Client: The target is an FMN-dependent dehydrogenase from Microbacteriaceae: MPSYRITLSPGALRQGASPERVIPTMTDAAAELVTVEASDVQLVRGTPRIVVRFTADDDELAEQVAAHAASVAATVVEVGGWFVTRRDRGRWKRIA

The starting nanobody, numbered sequentially like the target, is: EVQLVESGGGLVQPGGSLTLSCAASGFTFSNRTTAWYRQAPGKKRELVAGIIVFGLTKYMDSVKGRFTISRDNAKNSVYLQMNSLRAEDTAVYYCATVRDLGRGFDERKMELWGQGTLVTVSS

Predicted structure:
């Protein structure tokens, strides 16, 4: 099964939300549909990004997982955007 | 009304230590990215250390291993522990915060600044 990553750009926390709930909310949402392999916070050109890695049968399912996880994350944090990449011969390629 | 107040500055000998504090009123640090900047006379203000809401920290190269940023949510304060101080660490130190978690430590995007606390490292 291919490996995929959701990369999400967070904004401000929603009122009443706790920062420690952001990543678990996103990973739990993804885990409803697929196996989550890892999650992390990365600095990309100095800017924080939340990254969740998972496996899925194909790109269509991966996009559904990412849209779902981002929608649920939006209940706790503003979402500035997100995208999905697939592991391809040692590189991560964006699949739109 | 929101405020940041720095404290803990002073005169210290080279090799010494100081702890700077940044206390918030009118908001909580748990929801904010916070950083320490410093400005020496005649020089540009520069990032010293920062901590994002998710706990990841960043340090300028010259202070790595000597300075530690931390956040205490119970006291609603951010600290800068400065060890092995050198003359070149002499500066006014400022704390600053921003609510948008995606901005990182860009000085120009900080929303709120303290008035600064002077650190002098001298024999």
């Amino acid at each position: 099964m291919p490996s995929y990553r959701i990369t999400l750009s967070p904004g401000a926390l929603r009122q009443g939300a706790s920062p420690e709930r952001v990543i678990p909310t996103m990973t739990d949402a993804a885990a409803e549909l697929v196996t989550v392999e890892a999650s992390d916070v990365q600095l990309v050109r100095g800017t924080p990004r939340i990254v969740v890695r998972f496996t899925a049968d194909d790109d269509e399912l991966a996009e559904q997982v990412a849209a779902h996880a981002a929608s649920v994350a939006a209940t706790v944090v503003e979402v500035g955007g997100w995208f999905v990449t697939r592991r391809d011969r040692g590189r991560w390629k964006r699949i739109a | 009304e929101v405020q940041l107040v720095e404290s803990g500055g002073g005169l210290v000998q080279p090799g010494g230590s100081l702890t700077l504090s940044c206390a918030a009123s009118g908001f909580t640090f748990s929801n904010r990215t916070t950083a320490w900047y410093r400005q020496a006379p005649g020089k540009k203000r520069e990032l010293v250390a920062g901590i994002i809401v998710f706990g990841l920290t960043k340090y300028m190269d010259s202070v790595k291993g000597r300075f530690t940023i931390s956040r205490d949510n119970a006291k609603n304060s951010v600290y800068l522990q400065m060890n092995s101080l050198r003359a070149e660490d002499t500066a006014v130190y400022y704390c600053a915060t921003v609510r948008d978690l995606g901005r990182g430590f860009d000085e120009r995007k900080m929303e709120l600044w303290g008035q600064g606390t002077l650190v002098t490292v001298s024999s």

Consultant: All the structures and binding effects here are computed predictions, not measurements.

Client: Binder Ser30 in CDR1 grazes target Pro19, and Leu56 in CDR2 rests on target Leu43. Would Ser30Thr/Leu56His help or hurt the interaction?

Consultant: Hurt, by prediction, so the start remains the working design. No reliable pose emerges. Polar histidine may suit target Leu43 less than leucine does, but either change could be responsible.

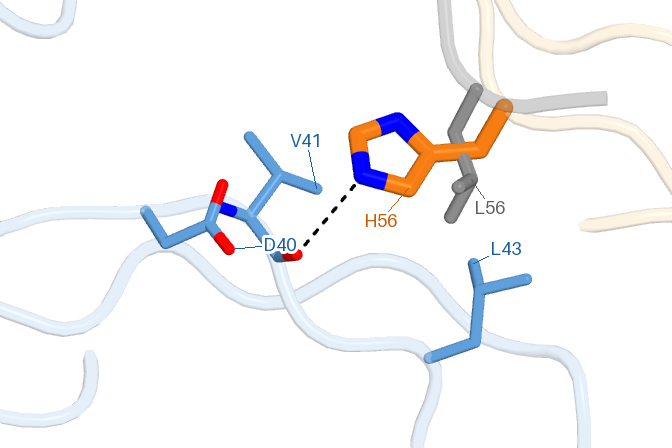
Leu56His is shown with the old side chain gray, the new one orange, and target Asp40, Val41 and Leu43 blue. Only one of the repeated predictions is pictured each time, with dashes for its possible hydrogen bonds; some don't hold up in repeat predictions, and the text doesn't count them.

Client: Binder Phe54 in CDR2 lies against target Val22 and Val41. Does Phe54Trp compromise recognition?

Consultant: No, predicted recognition improves greatly, and this becomes the working design. Tryptophan keeps both valines, reaches target Pro10, Pro19 and Ile50, and hydrogen-bonds to the Pro19 backbone. Binder Ile52 also gains target Leu43, and binder Leu56 gains target Gln42. The larger ring probably fills this hydrophobic patch better, while supplying an NH donor that phenylalanine lacks.

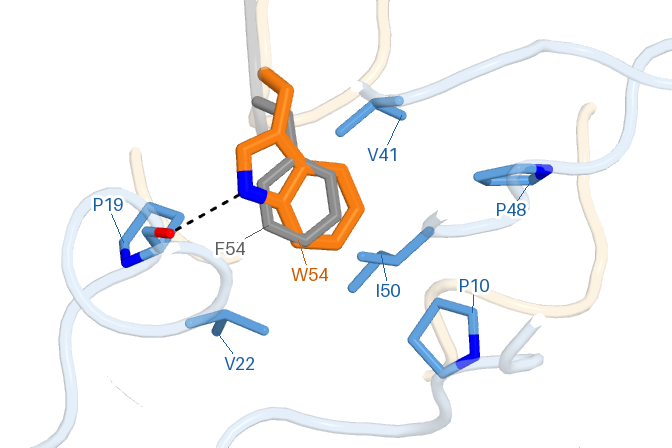
Phe54Trp is shown among target Pro10, Pro19, Val22, Val41 and Ile50.

Client: Binder Asn31 in CDR1 touches target Leu13. Is the Asn31Phe mutant going to bind worse?

Consultant: Yes, far worse in the model. Phenylalanine keeps target Leu13 and adds Ser18 and Pro19, but binder Leu56 loses target Gln42. Accommodating the ring may shift the binder, so added contacts need not mean a better fit.

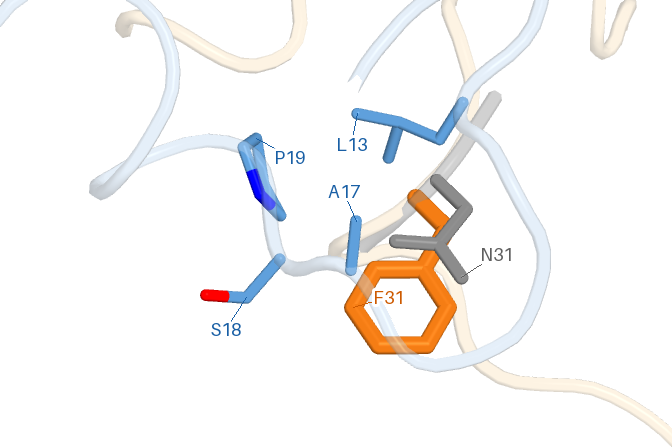
Asn31Phe appears beside target Leu13, Ser18 and Pro19.

Client: In CDR3, Leu101 contacts target Gly11 and Leu13, with a backbone hydrogen bond to Gly11, while Phe105 brushes target Gly46. Would Leu101Ile/Phe105Tyr help or hurt?

Consultant: It is predicted to hurt badly, and the mutant cannot be placed with confidence. Isoleucine branches next to the backbone and might disturb that hydrogen bond, though its effect cannot be separated from tyrosine's.

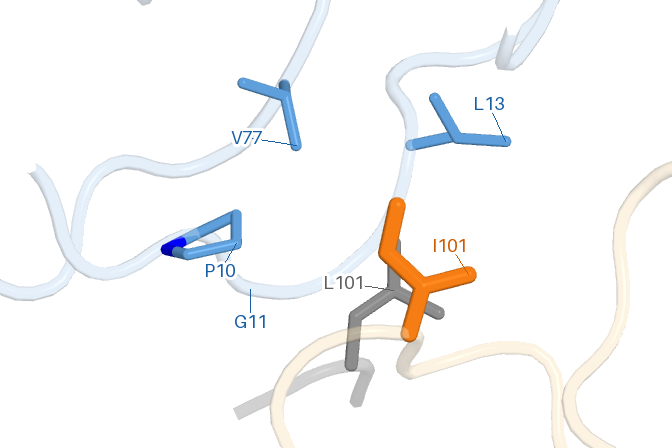
Leu101Ile is drawn with target Pro10, Gly11 and Leu13.

Client: Binder Ile52 in CDR2 sits against target Leu43 and Pro48. Does Ile52Asn compromise recognition?

Consultant: Yes, predicted recognition suffers severely. Asparagine loses target Leu43 and only skims Pro48, and binder Leu56 loses target Gln42. A polar amide is probably a poor partner for those nonpolar side chains.

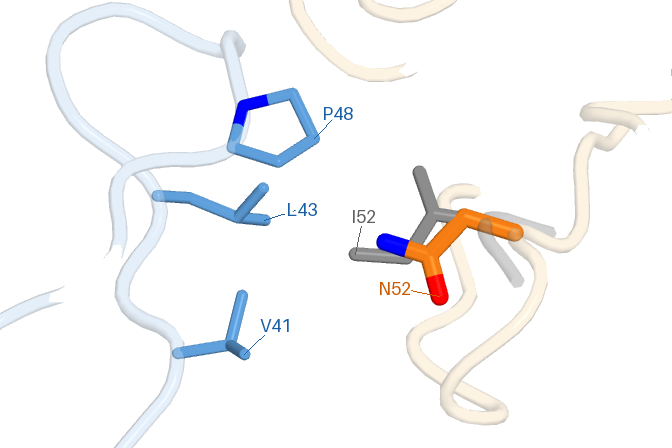
Ile52Asn is shown near target Val41, Leu43 and Pro48.

Client: Binder Gly102 in CDR3 shares a backbone hydrogen bond with target Pro10. Is Gly102Trp going to bind worse?

Consultant: Yes, much worse by prediction, with no dependable pose. Such a close backbone approach may leave no room for a large ring.

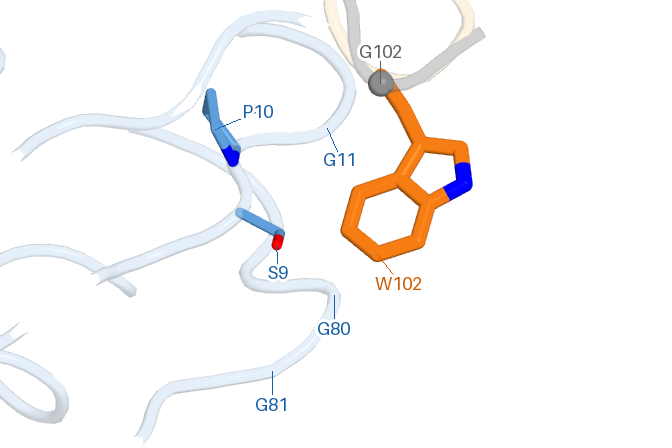
Gly102Trp appears with target Ser9, Pro10 and Gly11.

Client: Binder Trp54 covers target Pro10, Pro19, Val22, Val41 and Ile50, and hydrogen-bonds to Pro19. Would Trp54Asp help or hurt?

Consultant: Hurt, and heavily, according to the model. The pose is uncertain, but aspartate presumably gives up the ring's broad packing and brings a charge to a hydrophobic patch.

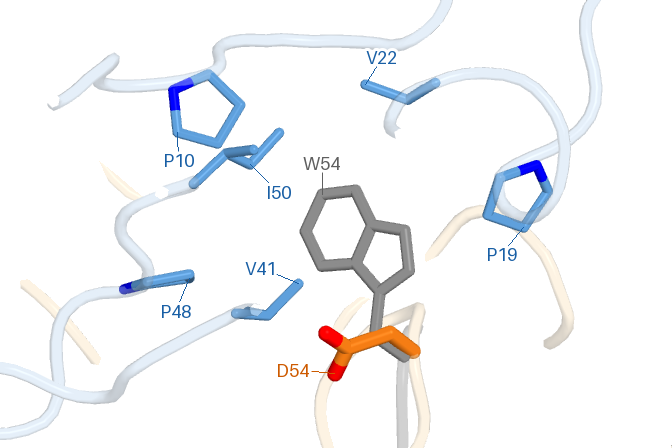
Trp54Asp is laid onto the earlier design's pose, among target Pro10, Pro19, Val22, Val41 and Ile50.

Client: Binder Gly104 in CDR3 lightly touches target Gly46, Thr47 and Pro48. Does Gly104His compromise recognition?

Consultant: Yes, computed recognition falls sharply, and no convincing pose emerges. The loop may need glycine's small size or its freedom to adopt unusual backbone angles.

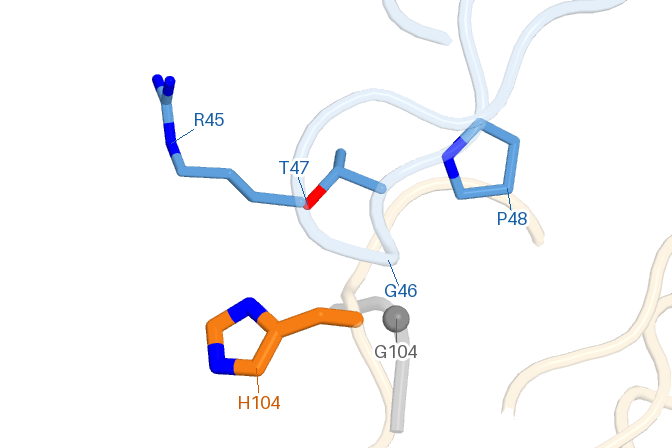
Gly104His is drawn beside target Gly46, Thr47 and Pro48.

Client: Back at binder Asn31, against target Leu13, is Asn31Glu going to bind worse?

Consultant: No, about equally in the prediction, so the working design keeps asparagine. Glutamate also rests on target Leu13, suggesting that this spot accepts a flexible polar side chain more readily than an aromatic ring.

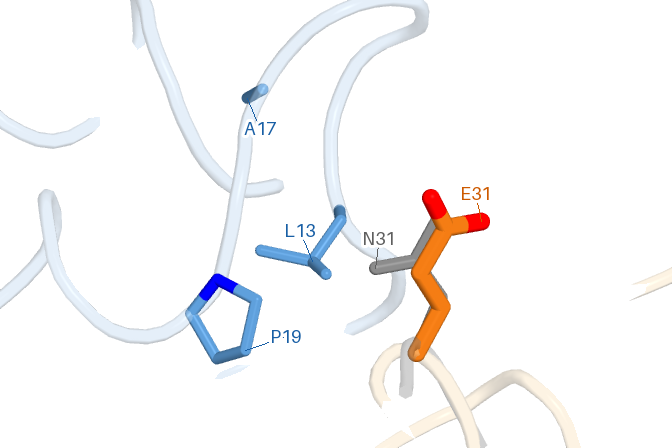
Asn31Glu is shown with target Leu13, Ala17 and Pro19.

Client: Would Gly104Tyr, at the binder glycine skimming target Gly46 through Pro48, help or hurt?

Consultant: It is expected to hurt greatly. There is no trustworthy pose to inspect, but like histidine, tyrosine may crowd the site or restrict the loop.

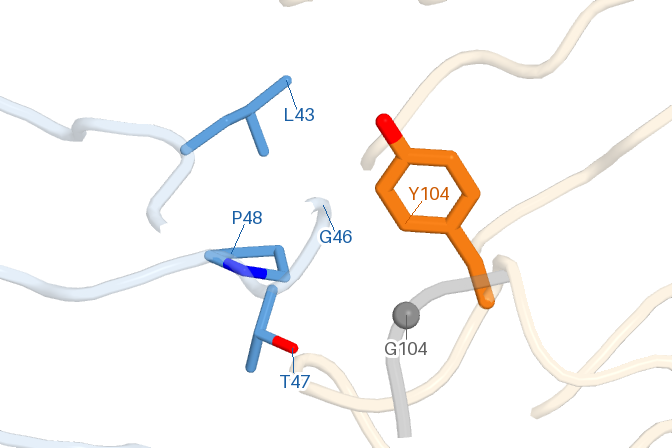
Gly104Tyr appears near target Leu43, Gly46, Thr47 and Pro48.

Client: Does Gly104Val, a smaller replacement beside those same target residues, compromise recognition?

Consultant: Yes, predicted recognition is far poorer. Valine meets target Pro48, and binder Lys58 gains target Gly46. However, binder Asn31, Trp54 and Leu101 lose their packing against target Leu13, Pro10 and Gly11, respectively. Even a modest side chain here seems to push the rest of the interface out of place.

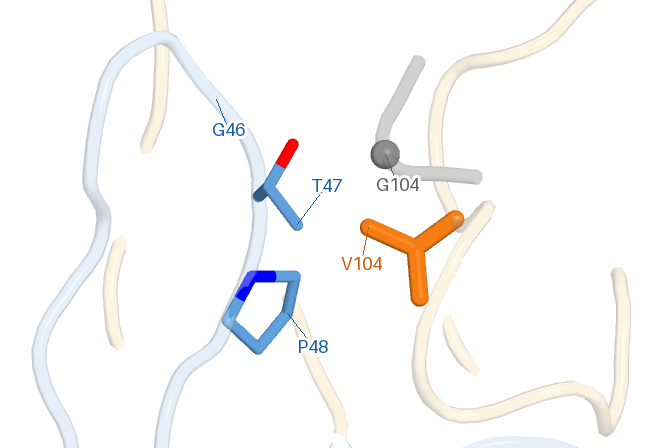
Gly104Val is shown alongside target Gly46, Thr47 and Pro48.

Client: Binder Lys58 in CDR2 only just reaches target Gly46. Is Lys58Asp going to bind worse?

Consultant: No, it is predicted to bind better, and it joins Trp54 in the working design. Aspartate merely grazes target Leu43 and Gly46, so the contacts do not explain the gain. A longer-range effect of reversing the charge is possible.

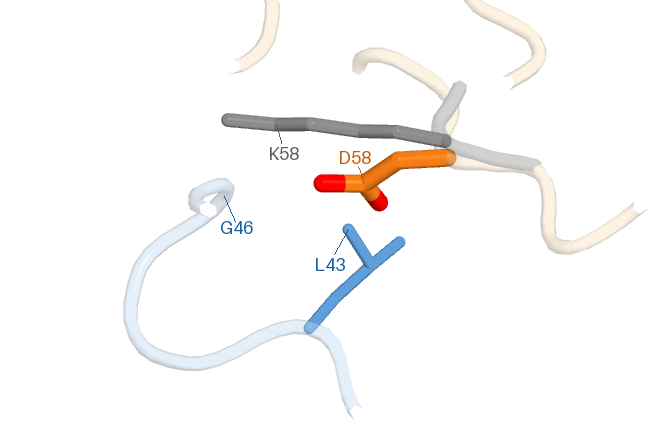
Lys58Asp is drawn with target Leu43 and Gly46.

Client: Binder Arg99 in CDR3 brushes target Gly11 and Ala12. Would Arg99Gln help or hurt?

Consultant: Neither, really, in the model, so arginine stays. Glutamine makes the same faint contacts, which suggests the positive charge contributes little here.

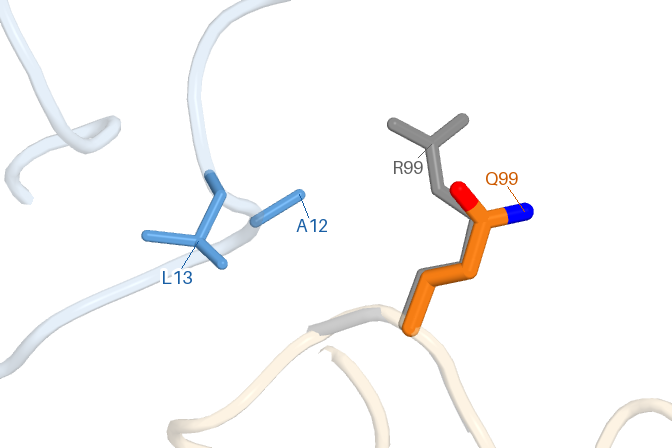
Arg99Gln appears beside target Ala12 and Leu13.

Client: Binder Leu56 lies along target strand residues Val41, Gln42 and Leu43, and Asp100 in CDR3 contacts target Gly11. Does Leu56Lys/Asp100Ser compromise recognition?

Consultant: Yes, the predicted loss is large. Lysine keeps target Leu43, forms a salt bridge with target Asp40 and hydrogen-bonds to the Val41 backbone, while serine only skims target Gly11 and Ala12. The new polar bonds may not repay the lost packing and the cost of stripping water from lysine, but neither change is isolated.

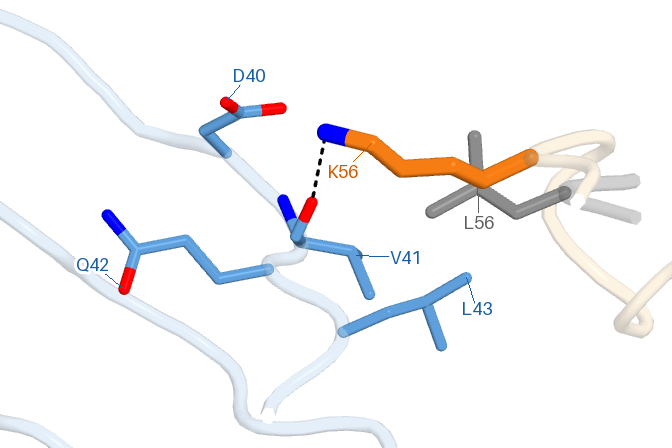
Leu56Lys is shown along target Asp40, Val41, Gln42 and Leu43.

Client: Binder Leu101 now contacts target Pro10, Gly11 and Leu13, with its backbone bond to Gly11. Is Leu101Phe going to bind worse?

Consultant: No, predicted binding is about equal, and leucine stays. Phenylalanine preserves those interactions and adds target Pro48. Binder Trp54 gains that proline as Ile52 loses it, binder Phe105 gains target Gly46, and binder Asp100 nears the like-charged target Glu78. The gains and penalties may cancel.

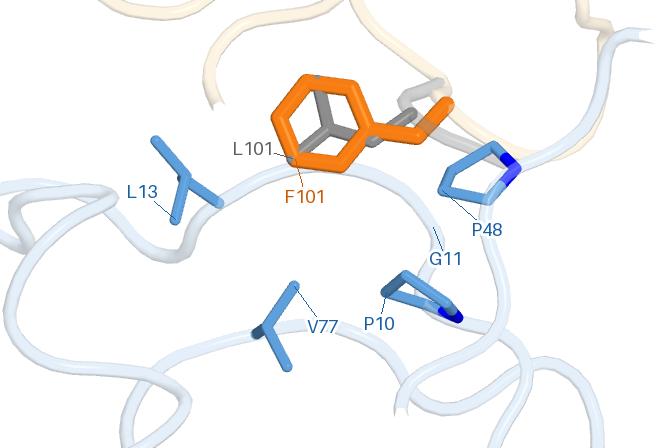
Leu101Phe is drawn among target Pro10, Gly11, Leu13 and Pro48.

Client: Binder Asn31 rests on target Leu13, and Val53 in CDR2 on target Pro19. Would Asn31Gly/Val53Pro help or hurt?

Consultant: Help, by prediction, and both changes enter the working design. Glycine only grazes target Leu13 and Pro19, while proline keeps the Pro19 contact. Binder Trp54 and Leu101 gain target Pro48, and binder Phe105 gains target Gly46, although Leu101 loses target Leu13. Proline may stiffen CDR2 while glycine makes room, but the credit belongs to the pair.

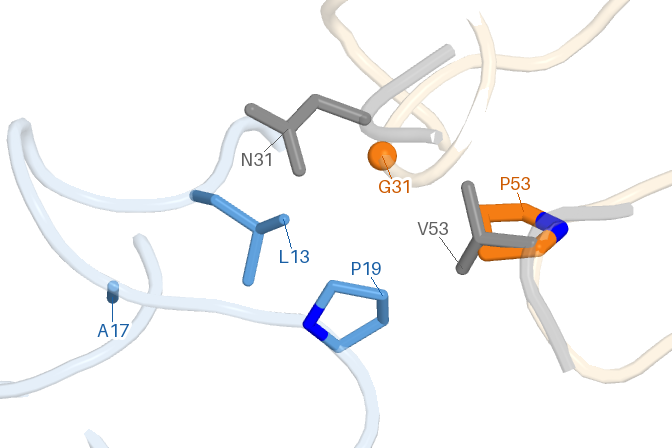
Asn31Gly/Val53Pro is shown with target Leu13, Ala17 and Pro19.

Client: Which design ranks best overall?

Consultant: The one carrying Asn31Gly/Val53Pro/Phe54Trp/Lys58Asp. It is predicted to bind far better than the start, and its interface is modelled with confidence. Its sequence is: EVQLVESGGGLVQPGGSLTLSCAASGFTFSGRTTAWYRQAPGKKRELVAGIIPWGLTDYMDSVKGRFTISRDNAKNSVYLQMNSLRAEDTAVYYCATVRDLGRGFDERKMELWGQGTLVTVSS

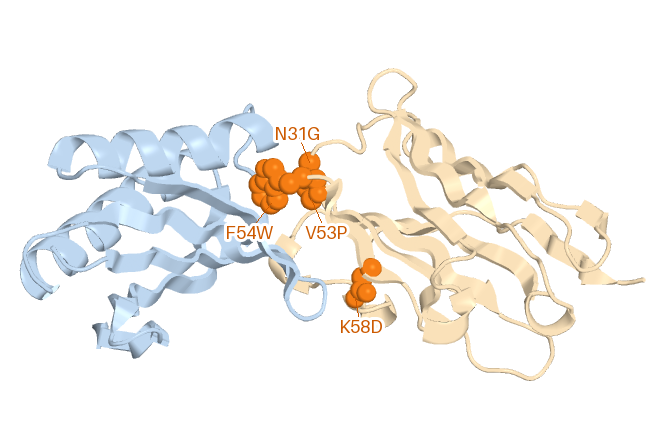
The whole final complex shows the target in pale blue and the binder in pale orange, with side chains that differ from the start as orange spheres.

Client: What does this target want from a binder?

Consultant: The predictions favor a hydrophobic CDR2 centered on Trp54, which spans target Pro10, Pro19, Val22, Val41, Pro48 and Ile50 and hydrogen-bonds to the Pro19 backbone. Nonpolar neighbors support it: binder Ile52 on target Leu43 and Pro48, and binder Leu56 along target Val41 to Leu43. In CDR3, leucine or phenylalanine at 101 provides packing and a backbone bond to target Gly11, while Phe105 rests on target Gly46.

They also favor binder Asp58, Gly31 paired with Pro53, and glycine kept at 102 and 104. They disfavor asparagine at 52, aspartate at 54 and phenylalanine at 31. Polar replacements at 56 look risky too, though that evidence comes only from paired changes.